Researcher: The target is a bacterial carrier domain-containing protein: MTDAQKTAALEIMDLFKQAIWEVDQKQLDDLELNHQISSLGIDSVAMLEVIGFLEDELEIHLPDEMLANVKTVGDLAMAVSKVRAAA

The starting antibody, numbered sequentially along each chain, is: VH: EVQLVESGGGLVQPGGSLRLSCATSGYNLKYGAIHWVRQAPGKGLEWVASINRLDGKANYNQRFKGRFTISLDKSKRTAYLQMNSLRAEDTAVYYCASGYGRGFAYWGQGTLVTVSS VL: DIQMTQSPSSLSASVGDRVTITCRASQSLLQYGRNRLHWYQQKPGKAPKVLISYATTLQSGVPSRFSGSGSGTDFTLTISSLQPEDFATYYCQHGFSSSRTFGQGTKVEIK

Computed backbone of the complex, before any changes:
């Protein structure tokens, strides 16, 4: 990961944390890029709302195929970056 | 506490220019897109423009036909609205607003722009 | 361009009345399973306040007498029992794609 890619990923992680707060009122202060999304204590319905929040704010669409490959916070950040670069 | 503070409003003659500023502060508003929304006296709300704070991409209400330009200074956490070729019908309170995709949850107090001879 | 039409433009009502305000979009606002429609309240001299997001989701701190319904092109804001502090102008607003448009507003006045 280049320095620029890491900076972009950290910014997307901060937005992801804010989305979780706005959707589920859960504050994740110590989130890191290598953390598993499945371990955050967010149910699948709430997580769909969080993804939609990101899509709306960033004006992107994350295809189901791409989301299926996302395991970590960093994976999500890279998926978002990839879609934004293609837009 | 989250804050958006507009400034730069005032009286200007038709054909003139003004630059409005929207300074943002607070953890919860670091990355949300910044929007400008205006309201003419006694009239409804009208969306003007937005800027994405991650990549600087701007979107505009086409009604303003390139007379208005939104920009961002990330280091100052401030968005700007450059308004050129102003007309009497541009007289309005100009708000900046933001939110994380769930509508505009955060608003400034507004700044009055009056375009009059 | 998505046009947003509110009805009525104004209404007079008494405290305790049930008030309904409608909003029609010129095309469907349903995108990826959610209606991209938000409701705002604005009092004179103040900035607007978001009441409802995504057509039906009540924002934190907003009284439960406010509710939103509808899908696609037709949306309704309901105030179940009007209170003195609810006399204001109400706006719908789409968040579809990269543009935003407000309805023309509905002024709710005391009878």
């Amino acid at each position: 990961m280049t320095d620029a890619q890491k900076t972009a990923a950290l910014e997307i992680m901060d937005l992801f944390k804010q989305a979780i707060w706005e959707v589920d009122q859960k504050q994740l202060d110590d989130l890191e890029l290598n953390h598993q999304i499945s371990s955050l204590g967010i149910d699948s319905v709430a997580m769909l709302e969080v993804i939609g929040f990101l899509e709306d704010e960033l004006e992107i669409h994350l295809p189901d195929e791409m989301l299926a490959n996302v395991k970590t916070v960093g994976d999500l950040a890279m998926a978002v970056s990839k879609v934004r670069a293609a837009a | 506490e989250v804050q958006l503070v507009e400034s730069g409003g005032g009286l200007v003659q038709p054909g003139g220019s003004l630059r409005l500023s929207c300074a943002t502060s607070g953890y919860n508003l670091k990355y949300g897109a910044i929007h400008w929304v205006r309201q003419a006296p006694g009239k409804g709300l009208e969306w003007v423009a937005s800027i994405n704070r991650l990549d600087g991409k701007a979107n505009y209400n086409q009604r303003f036909k390139g007379r208005f330009t939104i920009s961002l200074d990330k280091s100052k956490r401030t968005a700007y609205l450059q308004m050129n070729s102003l007309r009497a019908e541009d007289t309005a309170v100009y708000y900046c607003a933001s939110g994380y995709g769930r509508g505009f949850a955060y608003w400034g107090q507004g700044t009055l722009v009056t375009v009059s001879s | 361009d998505i046009q947003m039409t509110q009805s009525p433009s104004s209404l007079s009502a008494s405290v305790g009345d049930r008030v309904t305000i409608t909003c029609r979009a010129s095309q469907s606002l349903l995108q990826y399973g959610r209606n991209r429609l938000h409701w705002y309240q604005q009092k004179p001299g103040k900035a607007p306040k978001v009441l409802i997001s995504y057509a039906t989701t009540l924002q934190s701190g907003v009284p439960s007498r406010f509710s939103g319904s509808g899908s696609g092109t037709d949306f309704t804001l309901t105030i179940s029992s009007l209170q003195p502090e609810d006399f204001a102008t109400y706006y719908c607003q789409h968040g579809f794609s990269s543009s935003r448009t407000f309805g023309q507003g509905t002024k709710v006045e005391i009878k």

Modeller: All structures and binding outcomes here are computed estimates, not measurements.

Researcher: How do heavy-chain G99Y and R102S with light-chain S98T alter recognition?

Modeller: Predicted recognition worsens, and the mutant has no reliable pose. In CDR-H3, serine replaces an arginine that rests against target F53, while tyrosine adds bulk near target E57. Either could matter.

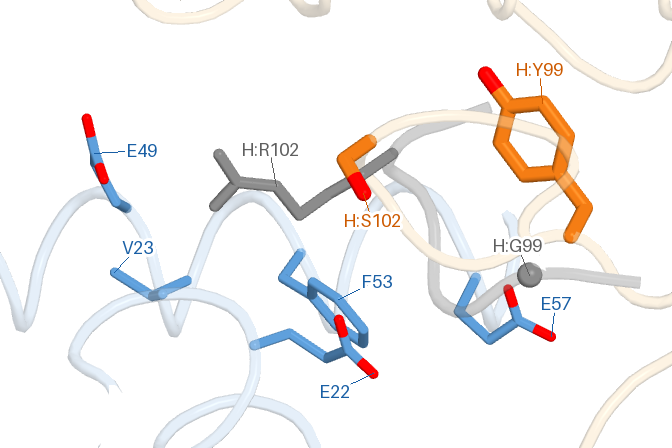
Heavy-chain R102S and G99Y are overlaid on the earlier pose near target F53 and E57, with old side chains gray, new ones orange and target residues blue. The close-ups each come from a single predicted structure, whose polar contacts are dashed; a bond that most other predictions lack is treated as absent in the text.

Researcher: Do heavy-chain N28T and Y100R with light-chain R34Y give the target a stronger partner?

Modeller: No, a weaker one is predicted, with an uncertain pose. Heavy-chain Y100 lies against target L15, Q18, E22 and F53, and light-chain R34 forms a salt bridge with target D56. Losing the ring or that charge may hurt.

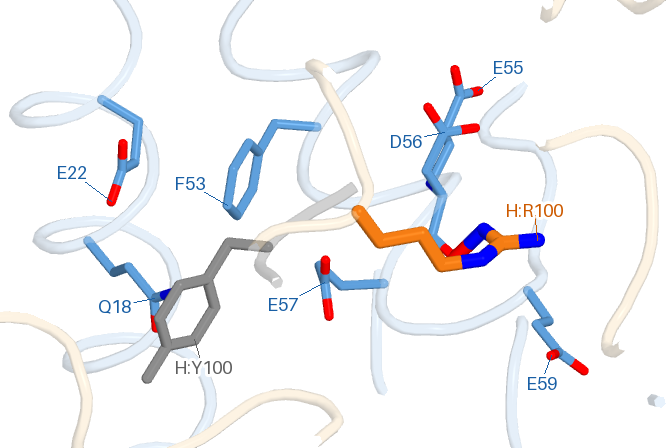
Heavy-chain Y100R is shown with target Q18, E22, F53 and E57.

Researcher: Do heavy-chain N28T and Y31H with light-chain S98R leave binding intact?

Modeller: No, they impair predicted binding. Heavy-chain Y31 in CDR-H1 contacts and hydrogen-bonds to target D14, which the shorter histidine may not manage. Without a dependable pose, that is conjecture.

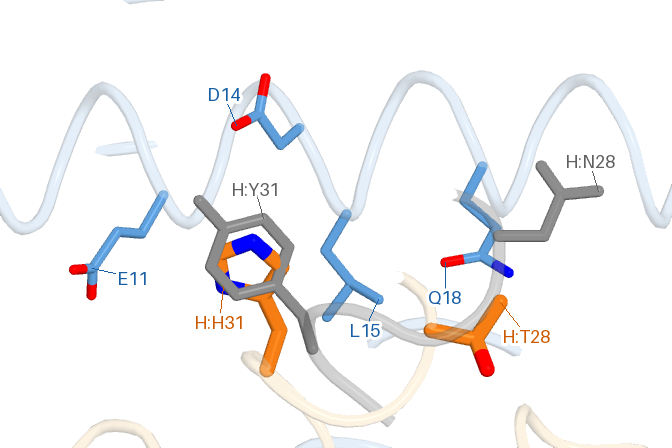
Heavy-chain Y31H and N28T are shown with target E11, D14, L15 and Q18.

Researcher: Is the mutant with heavy-chain Y27F and G101T plus light-chain R34Y a downgrade?

Modeller: Yes, a large predicted downgrade, with no settled pose. Light-chain R34 again loses its bridge to target D56 and its hydrogen bond to the target G52 backbone, though the other edits may contribute.

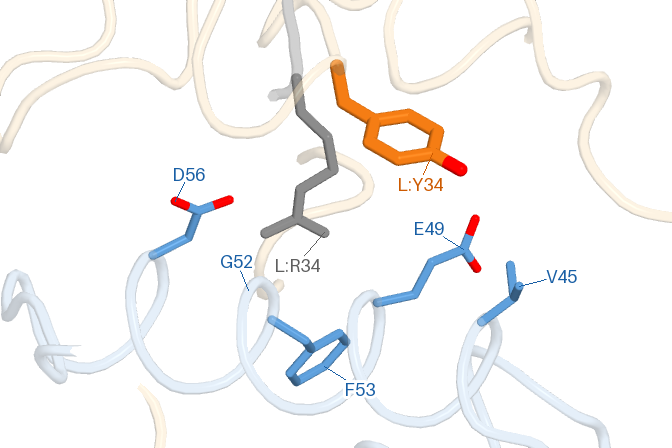
Light-chain R34Y is overlaid on the earlier pose near target G52 and D56.

Researcher: Should I worry about light-chain Q31R?

Modeller: No, it should greatly enhance predicted binding, and it becomes the working design. This CDR-L1 glutamine makes no lasting contact, whereas arginine bridges to target E55 and D64 and hydrogen-bonds to the target L62 backbone. A long, positive side chain seems to suit this acidic patch, although contacts elsewhere also shift.

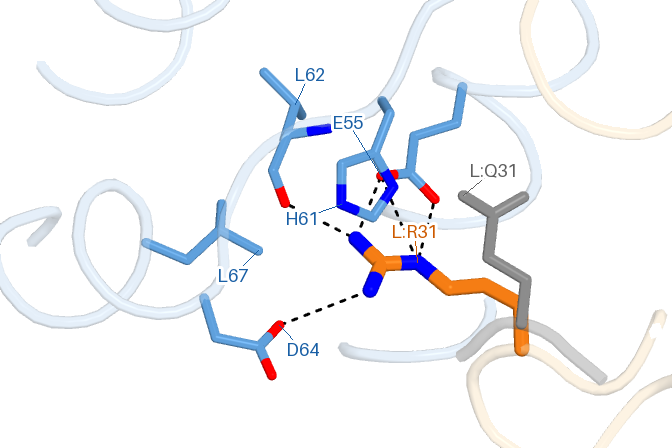
Light-chain Q31R is shown near target E55, L62 and D64, with the old binder overlaid on the new pose.

Researcher: How do heavy-chain S50R with light-chain S97T and S98L affect recognition?

Modeller: Predicted recognition worsens sharply. All these serines sit near target E59, and heavy-chain S50 hydrogen-bonds to it. Larger residues may crowd that loop, but the mutant's pose is too uncertain to tell.

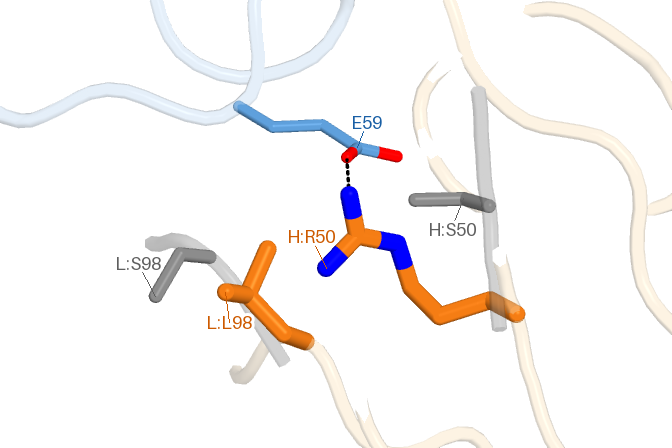
Heavy-chain S50R and light-chain S98L are shown with target E59.

Researcher: Do heavy-chain L29N and Y31F with light-chain Y32R make a stronger partner?

Modeller: Yes, a stronger one in the predictions, and all are carried forward. Light-chain Y32 touches target L48 and L67 and hydrogen-bonds to D64. Arginine lies along target L48, I51 and G52, bridges to E55 and D64, and bonds to the L62 backbone. Heavy-chain F31 trades the hydrogen bond to target D14 for contact with E11 and L58, keeping L15, while heavy-chain N29 only grazes target Q18. No edit earns the credit alone.

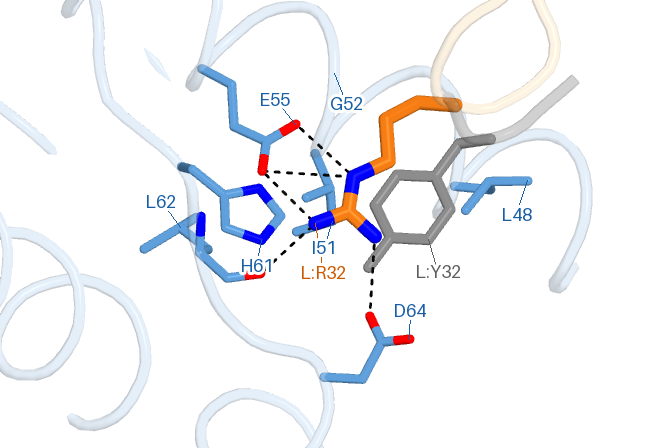
Light-chain Y32R is shown with target L48, I51, E55, L62 and D64.

Researcher: Does binding survive heavy-chain K57R with light-chain R32Y and S98P?

Modeller: It is predicted to suffer badly. Heavy-chain R57 gains a salt bridge to target E59, but light-chain P98 loses serine's hydrogen bond there. Light-chain Y32 keeps contact with target L48 and I51 but cannot form arginine's salt bridges. Those losses probably outweigh the gain.

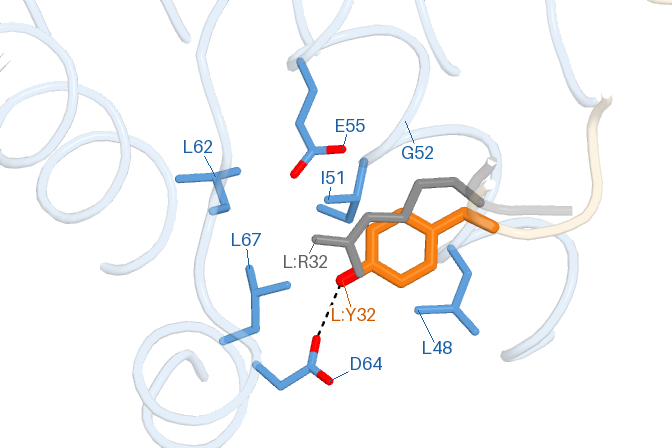
Light-chain R32Y is shown with target L48, I51, E55 and D64.

Researcher: Are heavy-chain K57R, A58T and G103I a downgrade from the working design?

Modeller: No, a predicted upgrade, and they join it. In CDR-H2, lysine only brushes target E59, whereas arginine rests against it and hydrogen-bonds to the target L58 backbone. Heavy-chain T58 and I103 make no stable target contact, so any effect of theirs is presumably indirect.

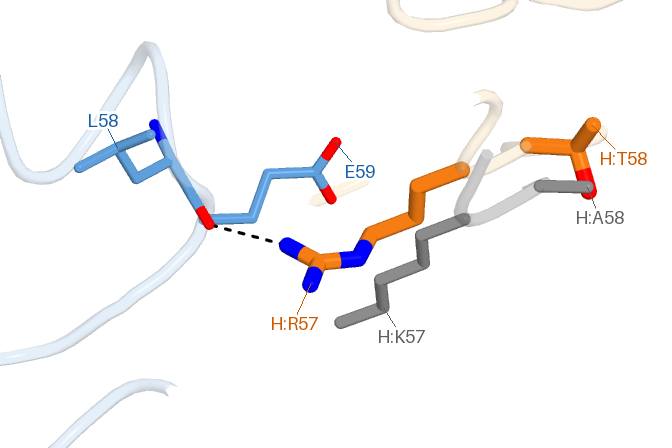
Heavy-chain K57R and A58T are shown with target L58 and E59.

Researcher: Might heavy-chain G101T and R102G with light-chain F96Y wreck binding?

Modeller: No, predicted binding stays about the same, and the working design stands. Heavy-chain T101 keeps glycine's backbone bond to target E57 and adds contact with F53 and D56, while heavy-chain G102 loses arginine's hold on target D56. These may cancel. Light-chain 96 stays off the target.

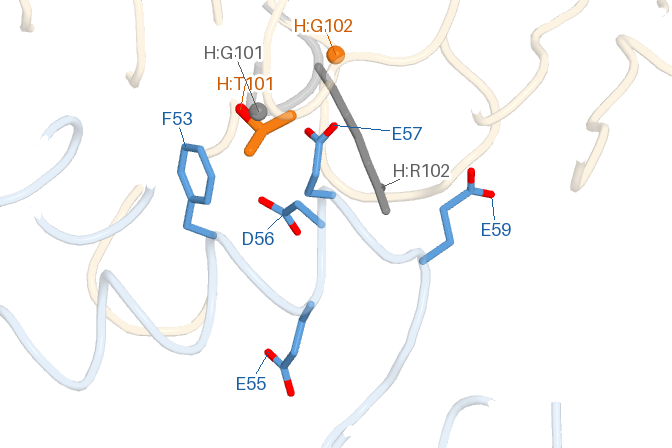
Heavy-chain G101T and R102G are shown with target F53, D56 and E57.

Researcher: What do heavy-chain G101T with light-chain G33H and S99T do to recognition?

Modeller: Predicted recognition improves, and all are kept. Heavy-chain T101 makes the same contacts, and heavy-chain R102 now bridges to target D56. Light-chain H33 reaches target V45, L48 and E49, hydrogen-bonding to E49, where glycine scarcely makes contact. Light-chain T99 has no steady partner. Filling space along the target helix plausibly helps.

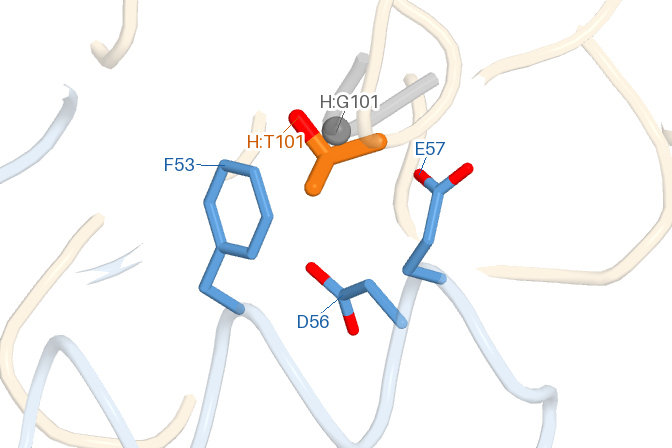
Heavy-chain G101T is shown with target F53, D56 and E57.

Researcher: Do heavy-chain F31E, N52V and D55L give a stronger partner?

Modeller: No, a much weaker one is expected. Glutamate loses phenylalanine's contact with target D14 and L15, perhaps repelled by the nearby acids. Leucine still touches target R84 but lacks aspartate's salt bridge, and valine loses asparagine's faint contact with target E57.

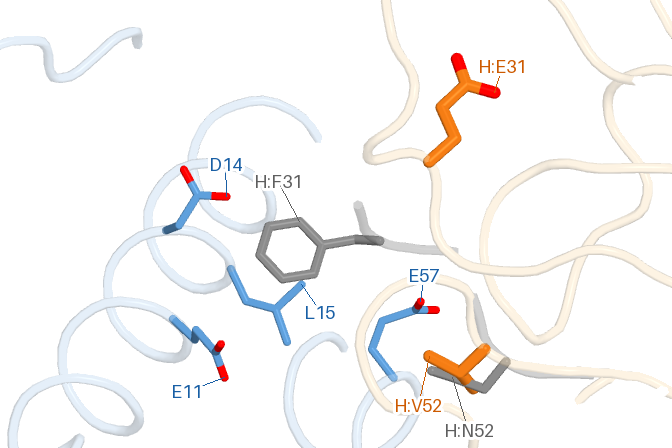
Heavy-chain F31E and N52V are shown with target E11, D14, L15 and E57.

Researcher: Is binding intact with heavy-chain G32K and L54N plus light-chain H33K?

Modeller: No, it is predicted to weaken. Heavy-chain K32 bridges to target D14 but loses glycine's backbone bond to E57, and heavy-chain 54 remains peripheral. Light-chain K33 loses histidine's contact with target V45 and hydrogen bond to E49. Added positive charge apparently cannot replace fit.

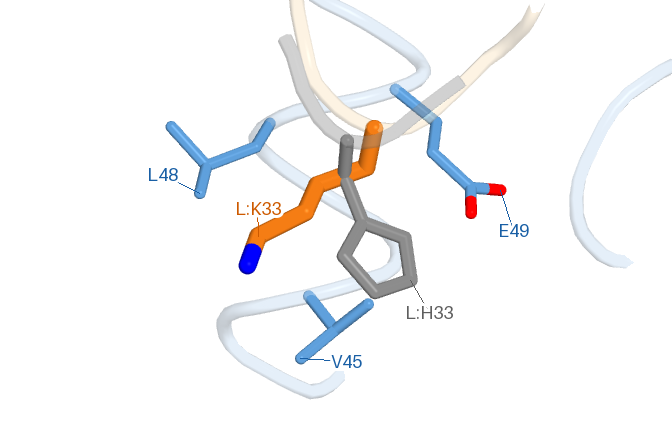
Light-chain H33K is shown with target V45, L48 and E49.

Researcher: Should heavy-chain G32W, R57M and Y100R count as a downgrade?

Modeller: Yes, a large one in the model. Tryptophan loses the backbone bond to target E57, and methionine touches target E59 without arginine's salt bridge. Heavy-chain R100 gains a bridge to target E57 but gives up tyrosine's contact with Q18 and E22.

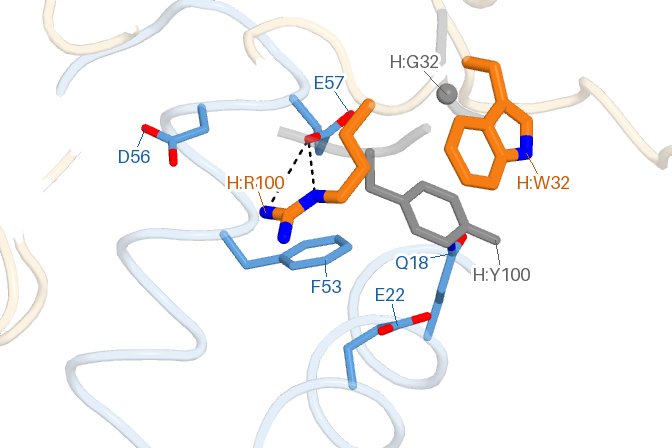
Heavy-chain Y100R and G32W are shown with target Q18, E22, F53 and E57.

Researcher: Should heavy-chain N29K and G32R with light-chain R32A worry me?

Modeller: Yes, binding is predicted to worsen greatly. Light-chain A32 retains only target L48, losing the salt bridges. Heavy-chain R32 takes over the hydrogen bond to target Q18 from heavy-chain N29, but the backbone bond to target E57 disappears again, suggesting that this position needs glycine.

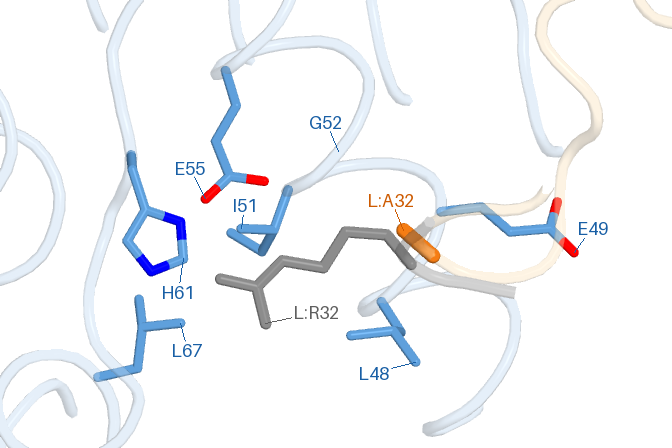
Light-chain R32A is shown with target L48, I51, G52 and E55.

Researcher: How do heavy-chain R57H and R102Y with light-chain R32Y change recognition?

Modeller: Predicted recognition worsens. Heavy-chain 57 loses its bridge to target E59, heavy-chain 102 its bridge to D56, and light-chain 32 those to E55 and D64. The rings keep some contact but apparently cannot replace the charges.

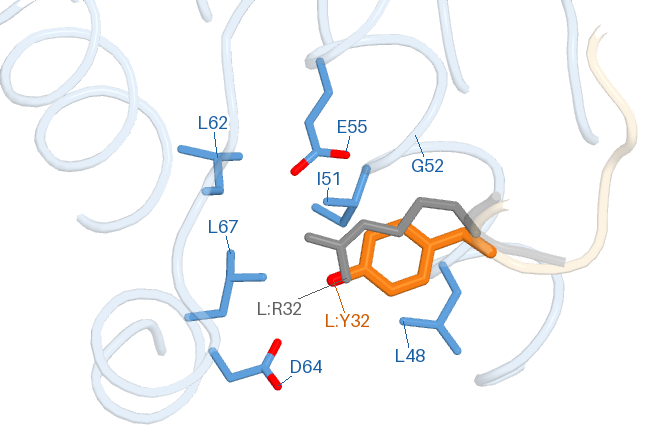
Light-chain R32Y is shown with target L48, I51, E55 and D64.

Researcher: Which design is best overall?

Modeller: The working design, predicted to bind far better than the start, with a confident pose. It carries heavy-chain L29N, Y31F, K57R, A58T, G101T and G103I, and light-chain Q31R, Y32R, G33H and S99T: VH: EVQLVESGGGLVQPGGSLRLSCATSGYNNKFGAIHWVRQAPGKGLEWVASINRLDGRTNYNQRFKGRFTISLDKSKRTAYLQMNSLRAEDTAVYYCASGYTRIFAYWGQGTLVTVSS VL: DIQMTQSPSSLSASVGDRVTITCRASQSLLRRHRNRLHWYQQKPGKAPKVLISYATTLQSGVPSRFSGSGSGTDFTLTISSLQPEDFATYYCQHGFSSTRTFGQGTKVEIK

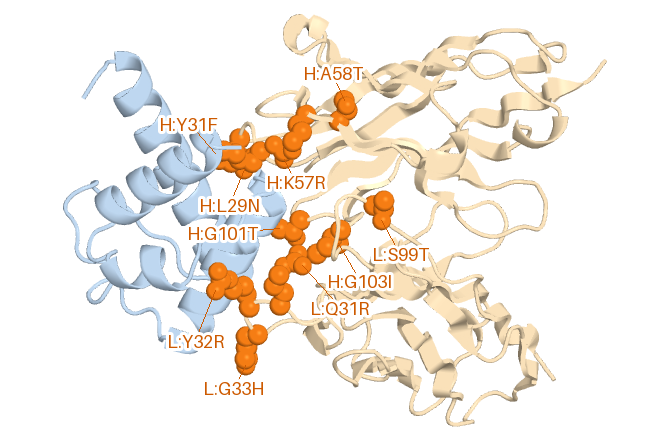
The final complex shows the target in pale blue, the binder in pale orange and changed side chains as orange spheres.

Researcher: What does this target want from a binder?

Modeller: The predictions favor well-placed arginines against its acids: light-chain 31 and 36 and heavy-chain 102 at target D56, light-chain 32 at E55 and D64, and heavy-chain 57 at E59. Only light-chain Q31R is tested alone, so the other preferences are inferred.

They also favor rings against the helices: heavy-chain F31 at target D14 and L15, heavy-chain Y100 at Q18, E22 and F53, and light-chain H33 at V45, L48 and E49. Heavy-chain G32 and T101 supply backbone bonds to target E57, and heavy-chain D55 pairs with target R84.

They disfavor enlarging heavy-chain G32, crowding the serines near target E59, removing the CDR-L1 arginines, and swapping those rings for charged side chains, even positive ones.